Mutations in an antibody Fv designed against a bacterial response regulator

The starting design was an antibody Fv modelled against a bacterial response regulator, mainly through its heavy chain. Structures and binding effects alike were computed, and none was measured. Numbering is sequential along each chain.

Target sequence: MSVDTRMHELLIGGAPASVIGMQRVLVVDDDPAVQRVLQRTIGRMDLDVRICEDGDEALALVRSQLQPFGLAILDRNIPGTSGAELVNALRAISPAIRIMMISGDEAIVDEAELLECGVEGLLVKPFELSEIRSRIMRLLDCPDIC

Starting design: VH: QVQLVQSGAEVKKPGSSVKVSCKASGGNFDDATYSWVRQAPGQGLEWMGWIVPLLDETNYAQKFQGRVIITADESSNTAYMELNSLKSEDTAVYYCAKAKAYGVDKDYPPGSTPLDIWGQGTMVTVSS VL: DIVLTQTPLSLPVSLGDQASISCRSSQSLVDSYGDNALHWYLQKPGQSPKLLIYKASNRYSGVPDRFSGSGSGTDFTLKISRVEAEDLGVYFCSQNLENGPITFGAGTKLELK

Here is the predicted structure of the unmutated complex.
Amino acid sequence: MSVDTRMHELLIGGAPASVIGMQRVLVVDDDPAVQRVLQRTIGRMDLDVRICEDGDEALALVRSQLQPFGLAILDRNIPGTSGAELVNALRAISPAIRIMMISGDEAIVDEAELLECGVEGLLVKPFELSEIRSRIMRLLDCPDIC
Amino acid sequence: QVQLVQSGAEVKKPGSSVKVSCKASGGNFDDATYSWVRQAPGQGLEWMGWIVPLLDETNYAQKFQGRVIITADESSNTAYMELNSLKSEDTAVYYCAKAKAYGVDKDYPPGSTPLDIWGQGTMVTVSS
Amino acid sequence: DIVLTQTPLSLPVSLGDQASISCRSSQSLVDSYGDNALHWYLQKPGQSPKLLIYKASNRYSGVPDRFSGSGSGTDFTLKISRVEAEDLGVYFCSQNLENGPITFGAGTKLELK
């Protein structure tokens, strides 16, 4: 089965990416230390991870890819399109994408704002690597990968 | 939960080297940083260095820089500490200990994380 | 390196006494997240150190509530409200502020009078 055929089925069916094999995670964070940690943590879960430094790069990447992302992990403090605007834009391109946010400051994020945006969780830095691993597994519904 | 089991006691001659192992079980090896801490007989605790297996990064106490090598083997979930050019004053119990690894904005490893799980210790005796 | 000064170095007690141990740091231990990077360990004879209190005031899992930690910045205190026989041993404070070297206090031996 070609990669394009698998990605087409994900886009049409809206099914969880876990039924197609290797799943893709988008990370949007401009901090090189966070990028490196997440790239290695997620890569060792046998997931395809892509890193973007800003929201506009992330939107361009998602528009250009035939292979959908099952999950986006978004930092609140990034250049370009961010926050609720970025979440809404990503959902417009990829309606099935699951979204989790990370933040250095819990006080900035209102729980009601998160629910209105459809964000499926918030992690405050510093976060345990076991915590983010567990959340990724749950949001991707990947019982056998991790 | 996570357990750290160290290799057995060793008797060494001055000028030789020792390599102590620390096998982790019951958790994800990459979810932690591993430190080596020694204690000479009747003395306090002395930190030697740490490794972040996820990133294969090390940090050594200045006193041991150039004499200590800390490594990790993910395939065996084992951290190692090698101390070279042994002297009688290196006679001590050598502990491995772990701290949880966290993601952060600026610094890695994450600050302020305690050494929550300790190995049983390895006595290294250096004598003629 | 950050120097930790513990007082007293020896603390003779009777069972049931309250005990108090001080740890003073040569510089602030408040990290970039607002936490105090100061931890307390107990080492019983012939055993490895065990974590008691982390980040100045948080009891580690399984630690009895007769242990409490307090302080911020440079001055920290460990208290035992009612000393029991299993509490005897050497208490160490330790700091692991961010990317710096980990250091320990010299230890306080809690022992029977």
């Amino acid at each position: 089965m070609s990669v394009d055929t698998r990605m087409h089925e994900l886009l049409i069916g809206g099914a969880p990416a876990s039924v197609i094999g290797m799943q893709r995670v988008l990370v949007v964070d401009d901090d090189p230390a966070v990028q490196r940690v997440l790239q290695r943590t997620i890569g060792r879960m046998d997931l395809d991870v892509r890193i973007c430094e800003d929201g506009d790069e992330a939107l361009a990447l998602v528009r250009s890819q035939l292979q959908p992302f099952g999950l986006a992990i978004l930092d609140r403090n990034i250049p370009g399109t961010s926050g609720a605007e970025l979440v809404n834009a990503l959902r417009a391109i990829s309606p099935a994408i699951r979204i989790m946010m990370i933040s250095g400051d819990e006080a900035i994020v209102d729980e009601a704002e998160l629910l209105e945006c459809g964000v499926e969780g918030l992690l405050v830095k510093p976060f345990e690597l076991s915590e983010i691993r567990s959340r990724i597994m749950r949001l991707l519904d990947c019982p056998d990968i991790c | 939960q996570v357990q750290l089991v160290q290799s057995g006691a060793e008797v060494k001659k001055p000028g030789s080297s020792v390599k102590v192992s620390c096998k982790a079980s019951g958790g994800n090896f990459d979810d932690a940083t591993y430190s080596w801490v020694r204690q000479a007989p009747g003395q306090g605790l002395e930190w030697m260095g740490w490794i972040v297996p996820l990133l294969d990064e090390t940090n050594y106490a200045q006193k041991f820089q150039g004499r200590v090598i800390i490594t990790a083997d993910e395939s065996s979930n084992t951290a190692y500490m090698e101390l070279n050019s042994l002297k009688s004053e290196d006679t001590a119990v050598y502990y491995c200990a772990k701290a949880k690894a966290y993601g952060v904005d600026k610094d890695y490893p994450p600050g302020s994380t305690p050494l929550d799980i300790w190995g049983q210790g390895t006595m290294v005796t250096v004598s003629s | 390196d950050i120097v930790l000064t513990q007082t007293p170095l020896s603390l003779p007690v009777s069972l049931g006494d309250q005990a108090s141990i001080s740890c003073r740091s040569s510089q602030s231990l408040v990290d970039s997240y607002g936490d105090n990077a100061l931890h307390w360990y107990l080492q019983k004879p012939g055993q490895s150190p065990k974590l008691l209190i982390y980040k100045a005031s948080n009891r580690y899992s399984g630690v009895p509530d007769r242990f409490s930690g307090s302080g911020s910045g440079t001055d920290f205190t460990l208290k035992i409200s009612r000393v029991e026989a299993e509490d005897l041993g050497v208490y160490f404070c330790s700091q692991n502020l961010e990317n710096g070297p980990i250091t320990f206090g010299a230890g306080t031996k809690l022992e029977l009078k």

Heavy-chain CDR-H1, CDR-H2 and framework residue E74 faced the target's helical arginines R36, R40, R44 and R133. CDR-H3 ran along target residues K125 to L129, and light-chain Y33 rested on target P126. This design was the first baseline, the running best against which each new design was compared.

The first design combined heavy-chain L54->N and D105->R. L54 had packed against target R40 and R44 and hydrogen-bonded to both through its backbone, while D105 formed a salt bridge with target K125. Predicted binding was reduced, and no reliable pose emerged. Lost nonpolar packing or a positive charge beside K125 could have been responsible.

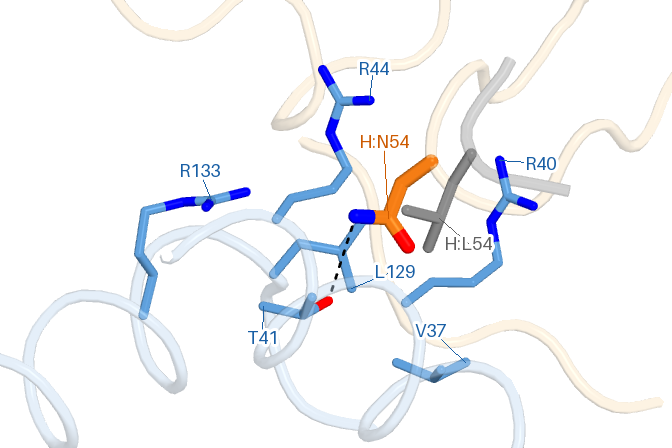
Heavy-chain L54->N near target R40 and R44, with the old side chain gray, the new one orange and target residues blue. Each close-up shows one of several predicted models, with close polar atoms joined by dashes; only those that persist from model to model count as bonds in the text.

Heavy-chain D31->L and V104->K came next. D31 had touched target S130 and paired with R133, and V104 lay against target P126. This design was expected to be a much weaker binder and could not be placed with confidence. Leucine cannot form a salt bridge, and lysine may have suited the proline surface poorly.

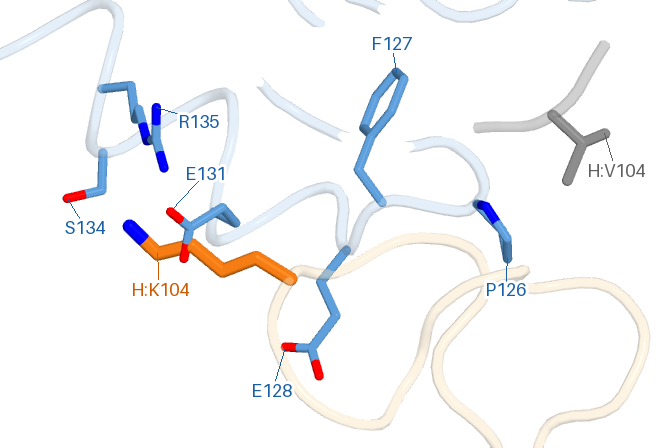
Heavy-chain V104->K overlaid on the baseline pose, near target P126, F127 and E128.

Three heavy-chain mutations followed: N28->S, L54->E and G103->E. N28 had grazed target R133, L54 lay on R40 and R44, and G103 made a backbone hydrogen bond with target F127. The predicted effect was strongly negative. With the pose uncertain, contacts offered no explanation, although the nearby arginines evidently did not guarantee a benefit from added acids.

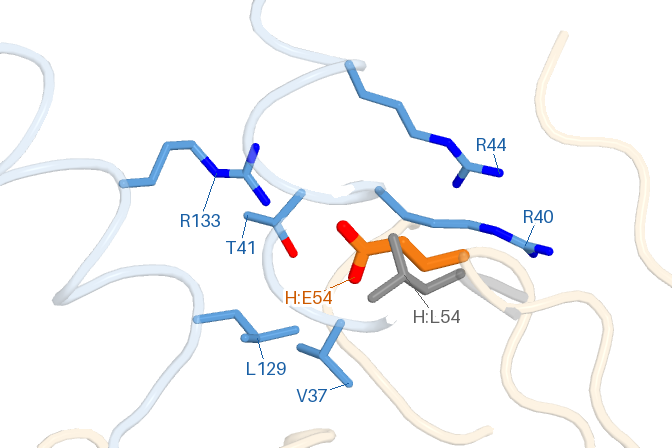
Heavy-chain L54->E overlaid on the baseline pose, near target R40, T41 and R44.

Heavy-chain N28->F, at the position grazing target R133, was then paired with Y102->H, whose tyrosine had packed on target F127 and E128 and hydrogen-bonded to E128. The pair was expected to enhance affinity and entered the baseline. F28 packed against target R133 and M137, while H102 contacted P126 through E128 without the hydrogen bond. An aromatic ring suits methionine and the flat face of arginine, so F28 plausibly helped, though neither mutation was tested alone.

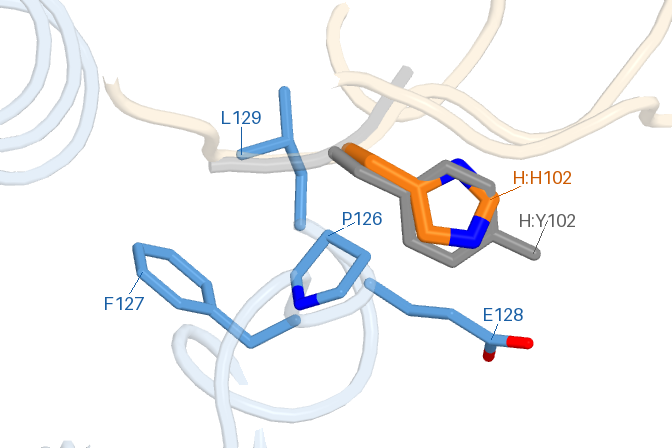
Heavy-chain Y102->H beside target P126, F127 and E128.

The next design introduced heavy-chain V104->T and D105->S. V104 now only brushed target A33, V34 and P126; D105 paired with target K125 but also sat near the like-charged target D31. The result was a poorer predicted binder. T104 packed on P126 and S105 hydrogen-bonded to target D31, but the salt bridge disappeared, as did heavy-chain Y108's packing on target G104 and K125. Those losses may have outweighed the relief of repulsion.

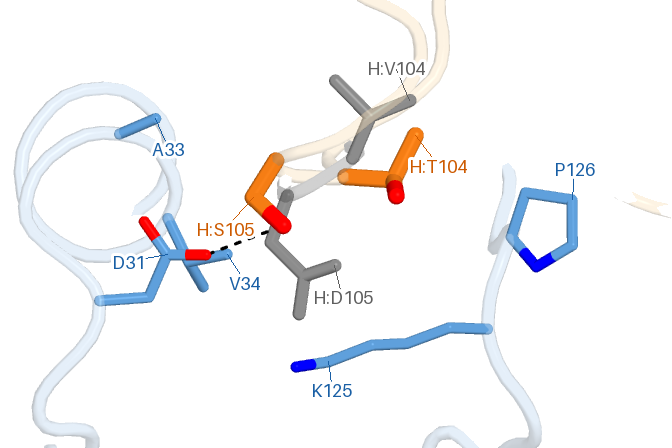
Heavy-chain D105->S and V104->T among target D31, V34, K125 and P126.

Heavy-chain E57->L and K100->W replaced residues that formed salt bridges with target R36 and E128, respectively. Predicted binding was greatly reduced. L57 made no lasting contact, W100 scarcely reached E128, and heavy-chain A101 lost its packing and backbone hydrogen bond with target L129. Besides the loss of two charge pairs, the bulky tryptophan may have displaced the loop.

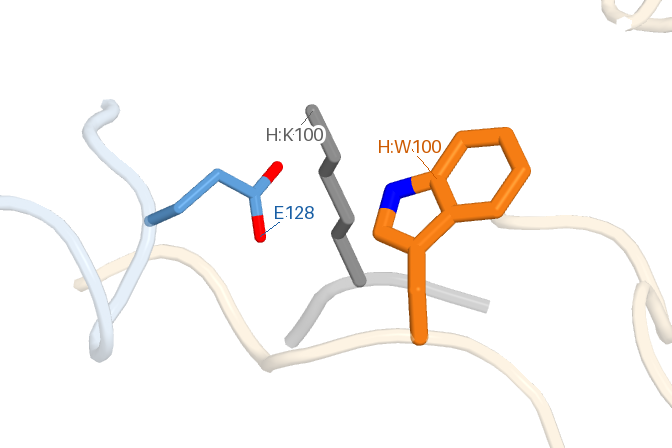
Heavy-chain K100->W beside target E128.

Heavy-chain G103->L, V104->T and Y108->E were tried together. G103 had offered only its backbone bond to target F127, V104 made glancing contacts, and Y108 lay on target G104 and K125. Predicted binding improved, and all three were carried forward. L103 kept the backbone bond and packed against target V34, V37, L38 and F127, whereas T104 made little contact and E108 none that persisted. Heavy-chain D105 also drew away from target D31. Filling a hydrophobic patch with leucine was the likeliest, though unisolated, source of the gain.

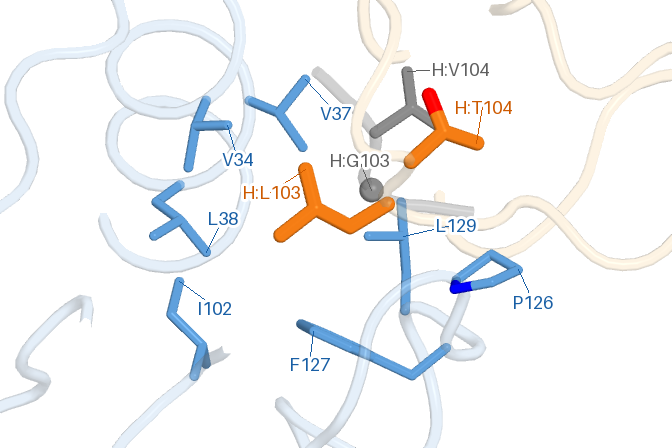
Heavy-chain G103->L and V104->T near target V34, V37, L38, P126 and F127.

Further along CDR-H3 came heavy-chain D107->G and P109->I. D107 had rested on target A33, and P109 had no stable contact. The predicted effect was positive, making this the new baseline. I109 packed on target V37 and G107 skimmed A33, V34 and V37, although heavy-chain L103 lost its packing on V34. Removing a charge and adding a branched hydrophobic side chain probably suited this nonpolar helix face.

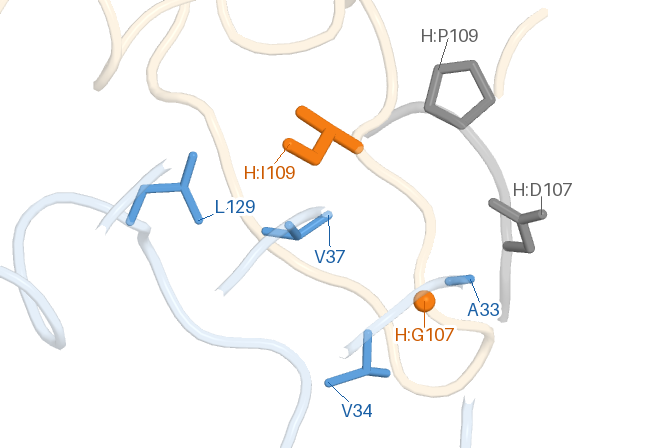
Heavy-chain D107->G and P109->I near target A33, V34 and V37.

Heavy-chain H102->F was combined with light-chain G100->Q. The histidine had packed on target E128, while the glycine had no regular target contact. Predicted binding was essentially unchanged, so the baseline stood. F102 added packing on target F127, apparently to little benefit, and Q100 remained unengaged.

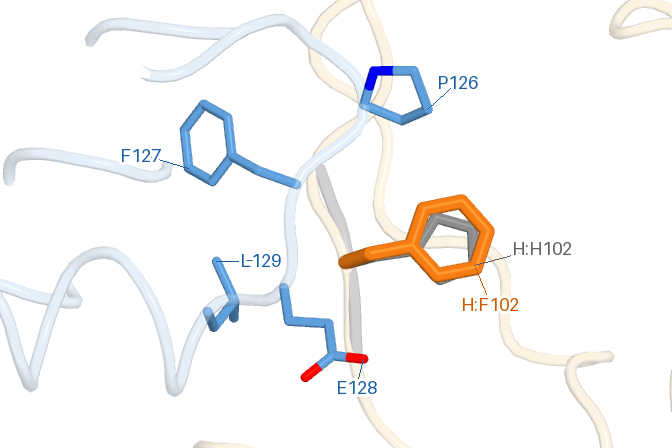
Heavy-chain H102->F next to target F127 and E128.

Heavy-chain D31->S and L54->R returned to the arginine-rich region, where D31 touched target L129 and S130 and paired with R133, and L54 lay on R40 and R44. These mutations were expected to reduce affinity sharply. No dependable pose was obtained, but removing an acid and adding a base would plausibly disfavor binding to so positive a surface.

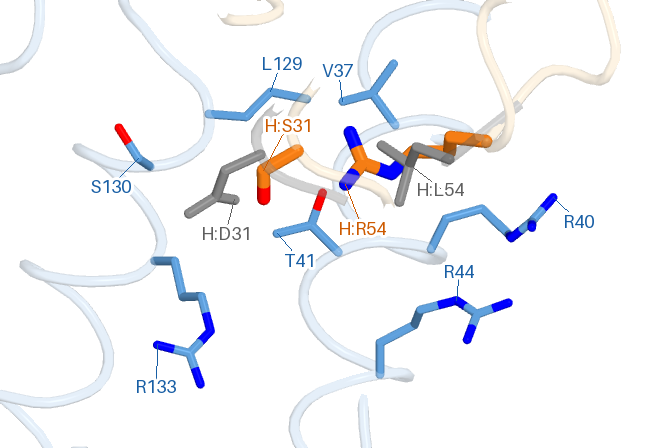
Heavy-chain L54->R and D31->S near target R40, R44, S130 and R133.

Heavy-chain H102->F, at the contact with target E128, was next joined by D105->S, whose aspartate by now barely reached target K125. The predicted effect was neutral. F102 again reached F127, S105 stayed marginal, and heavy-chain K100 lost its packing on E128. Unlike in the earlier baseline, D105 had no salt bridge to lose, which may explain the tolerance.

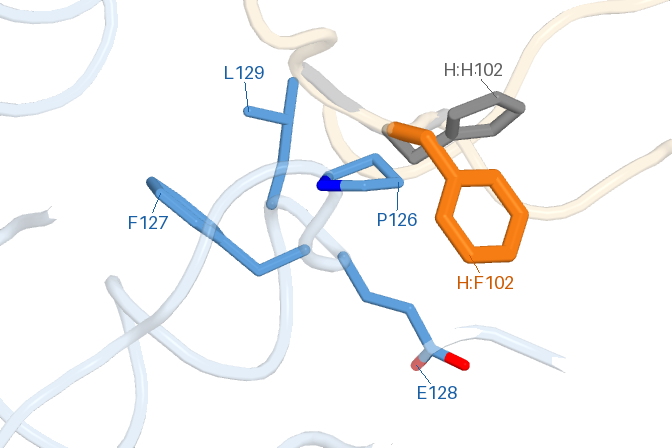
Heavy-chain H102->F among target P126, F127, E128 and L129.

Another design coupled heavy-chain T33->V, at a position without steady contact, with H102->F beside target E128. Predicted binding stayed about the same. V33 did not engage the target, and F102 gained F127 while heavy-chain K100 slipped from E128. Either ring thus seemed adequate at position 102.

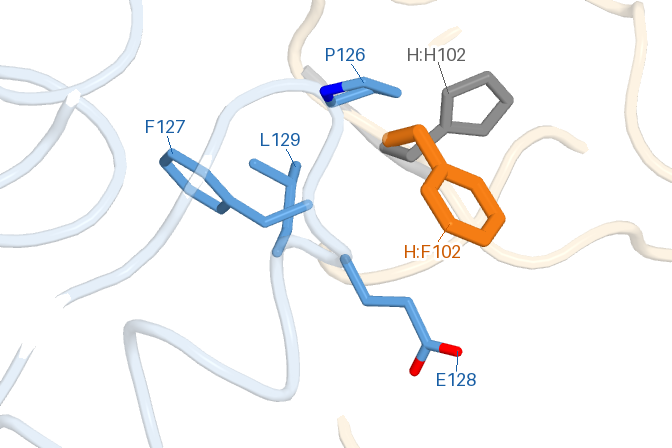
Heavy-chain H102->F alongside target residues P126 to L129.

Heavy-chain F28->I, L54->I and L103->G altered three packing residues: F28 on target R133 and M137, L54 on R40 and R44, and L103 on V37 and F127. The design was expected to be a weaker binder. I28 missed M137, I54 gained L129 but lost the backbone bond to R44, and G103 kept only its backbone bond. Reduced hydrophobic coverage probably contributed.

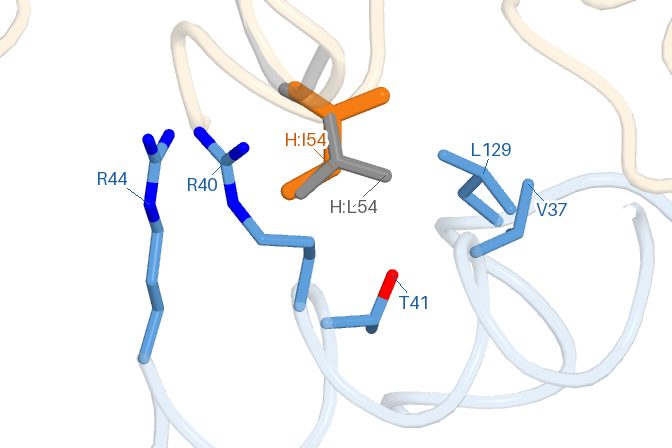
Heavy-chain L54->I near target R40, R44 and L129.

Heavy-chain F28->Y and D105->R changed the ring on target R133 and M137 and the acid grazing K125. No appreciable change in affinity was predicted. Y28 preserved both contacts and R105 packed on K125, suggesting that position 28 accepted either aromatic residue and that charge at 105 mattered little in this baseline.

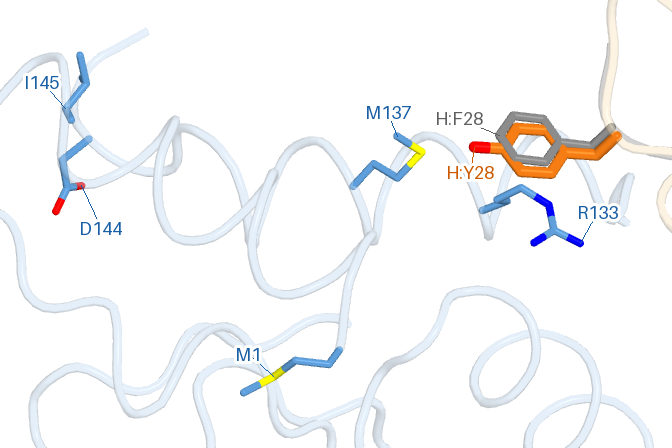
Heavy-chain F28->Y near target R133, M137 and D144.

Heavy-chain E57->S and T104->L replaced the salt-bridge partner of target R36 and a threonine brushing K125 and P126. The predicted effect was negative. L104 packed on P126, but S57 lost contact and heavy-chain L55 lost its packing on target V37. The missing salt bridge was a likely cost.

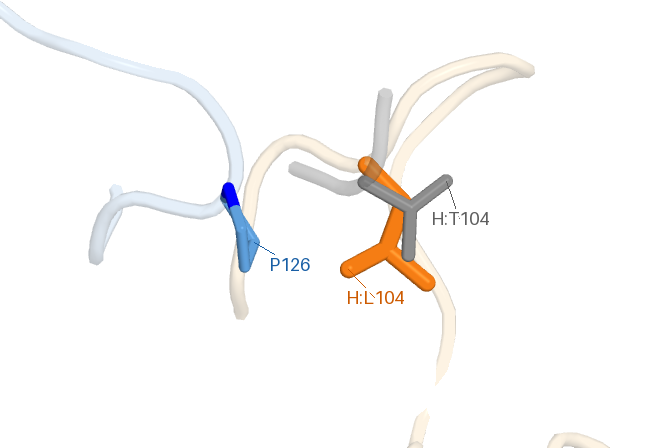
Heavy-chain T104->L beside target P126.

The best design overall therefore carried heavy-chain N28->F, Y102->H, G103->L, V104->T, D107->G, Y108->E and P109->I. It was a far better predicted binder than the starting design, with a confidently modelled interface.

Final design: VH: QVQLVQSGAEVKKPGSSVKVSCKASGGFFDDATYSWVRQAPGQGLEWMGWIVPLLDETNYAQKFQGRVIITADESSNTAYMELNSLKSEDTAVYYCAKAKAHLTDKGEIPGSTPLDIWGQGTMVTVSS VL: DIVLTQTPLSLPVSLGDQASISCRSSQSLVDSYGDNALHWYLQKPGQSPKLLIYKASNRYSGVPDRFSGSGSGTDFTLKISRVEAEDLGVYFCSQNLENGPITFGAGTKLELK

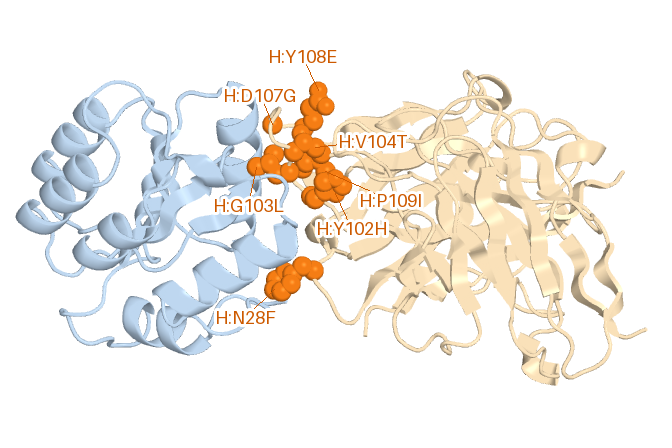
The final complex, with the target pale blue, the binder pale orange and side chains that differ from the start as orange spheres.

The predictions favored acids facing the target's arginines: heavy-chain D31 at R133, E57 at R36, and the unvaried D30 and E74 at R44. They also favored leucine at heavy-chain 54 against R40 and R44, an aromatic residue at 28 against R133 and M137, and aliphatic residues at 103 and 109 around V37. CDR-H3 held target F127 and L129 through backbone hydrogen bonds, with heavy-chain K100 and a ring at 102 beside E128, while position 105 became tolerant. Every design that replaced heavy-chain D31, L54, E57 or K100 was predicted to bind less well, as were those with glutamate at 103 or lysine at 104. Such mutations appear best avoided, although each was tested only in combination.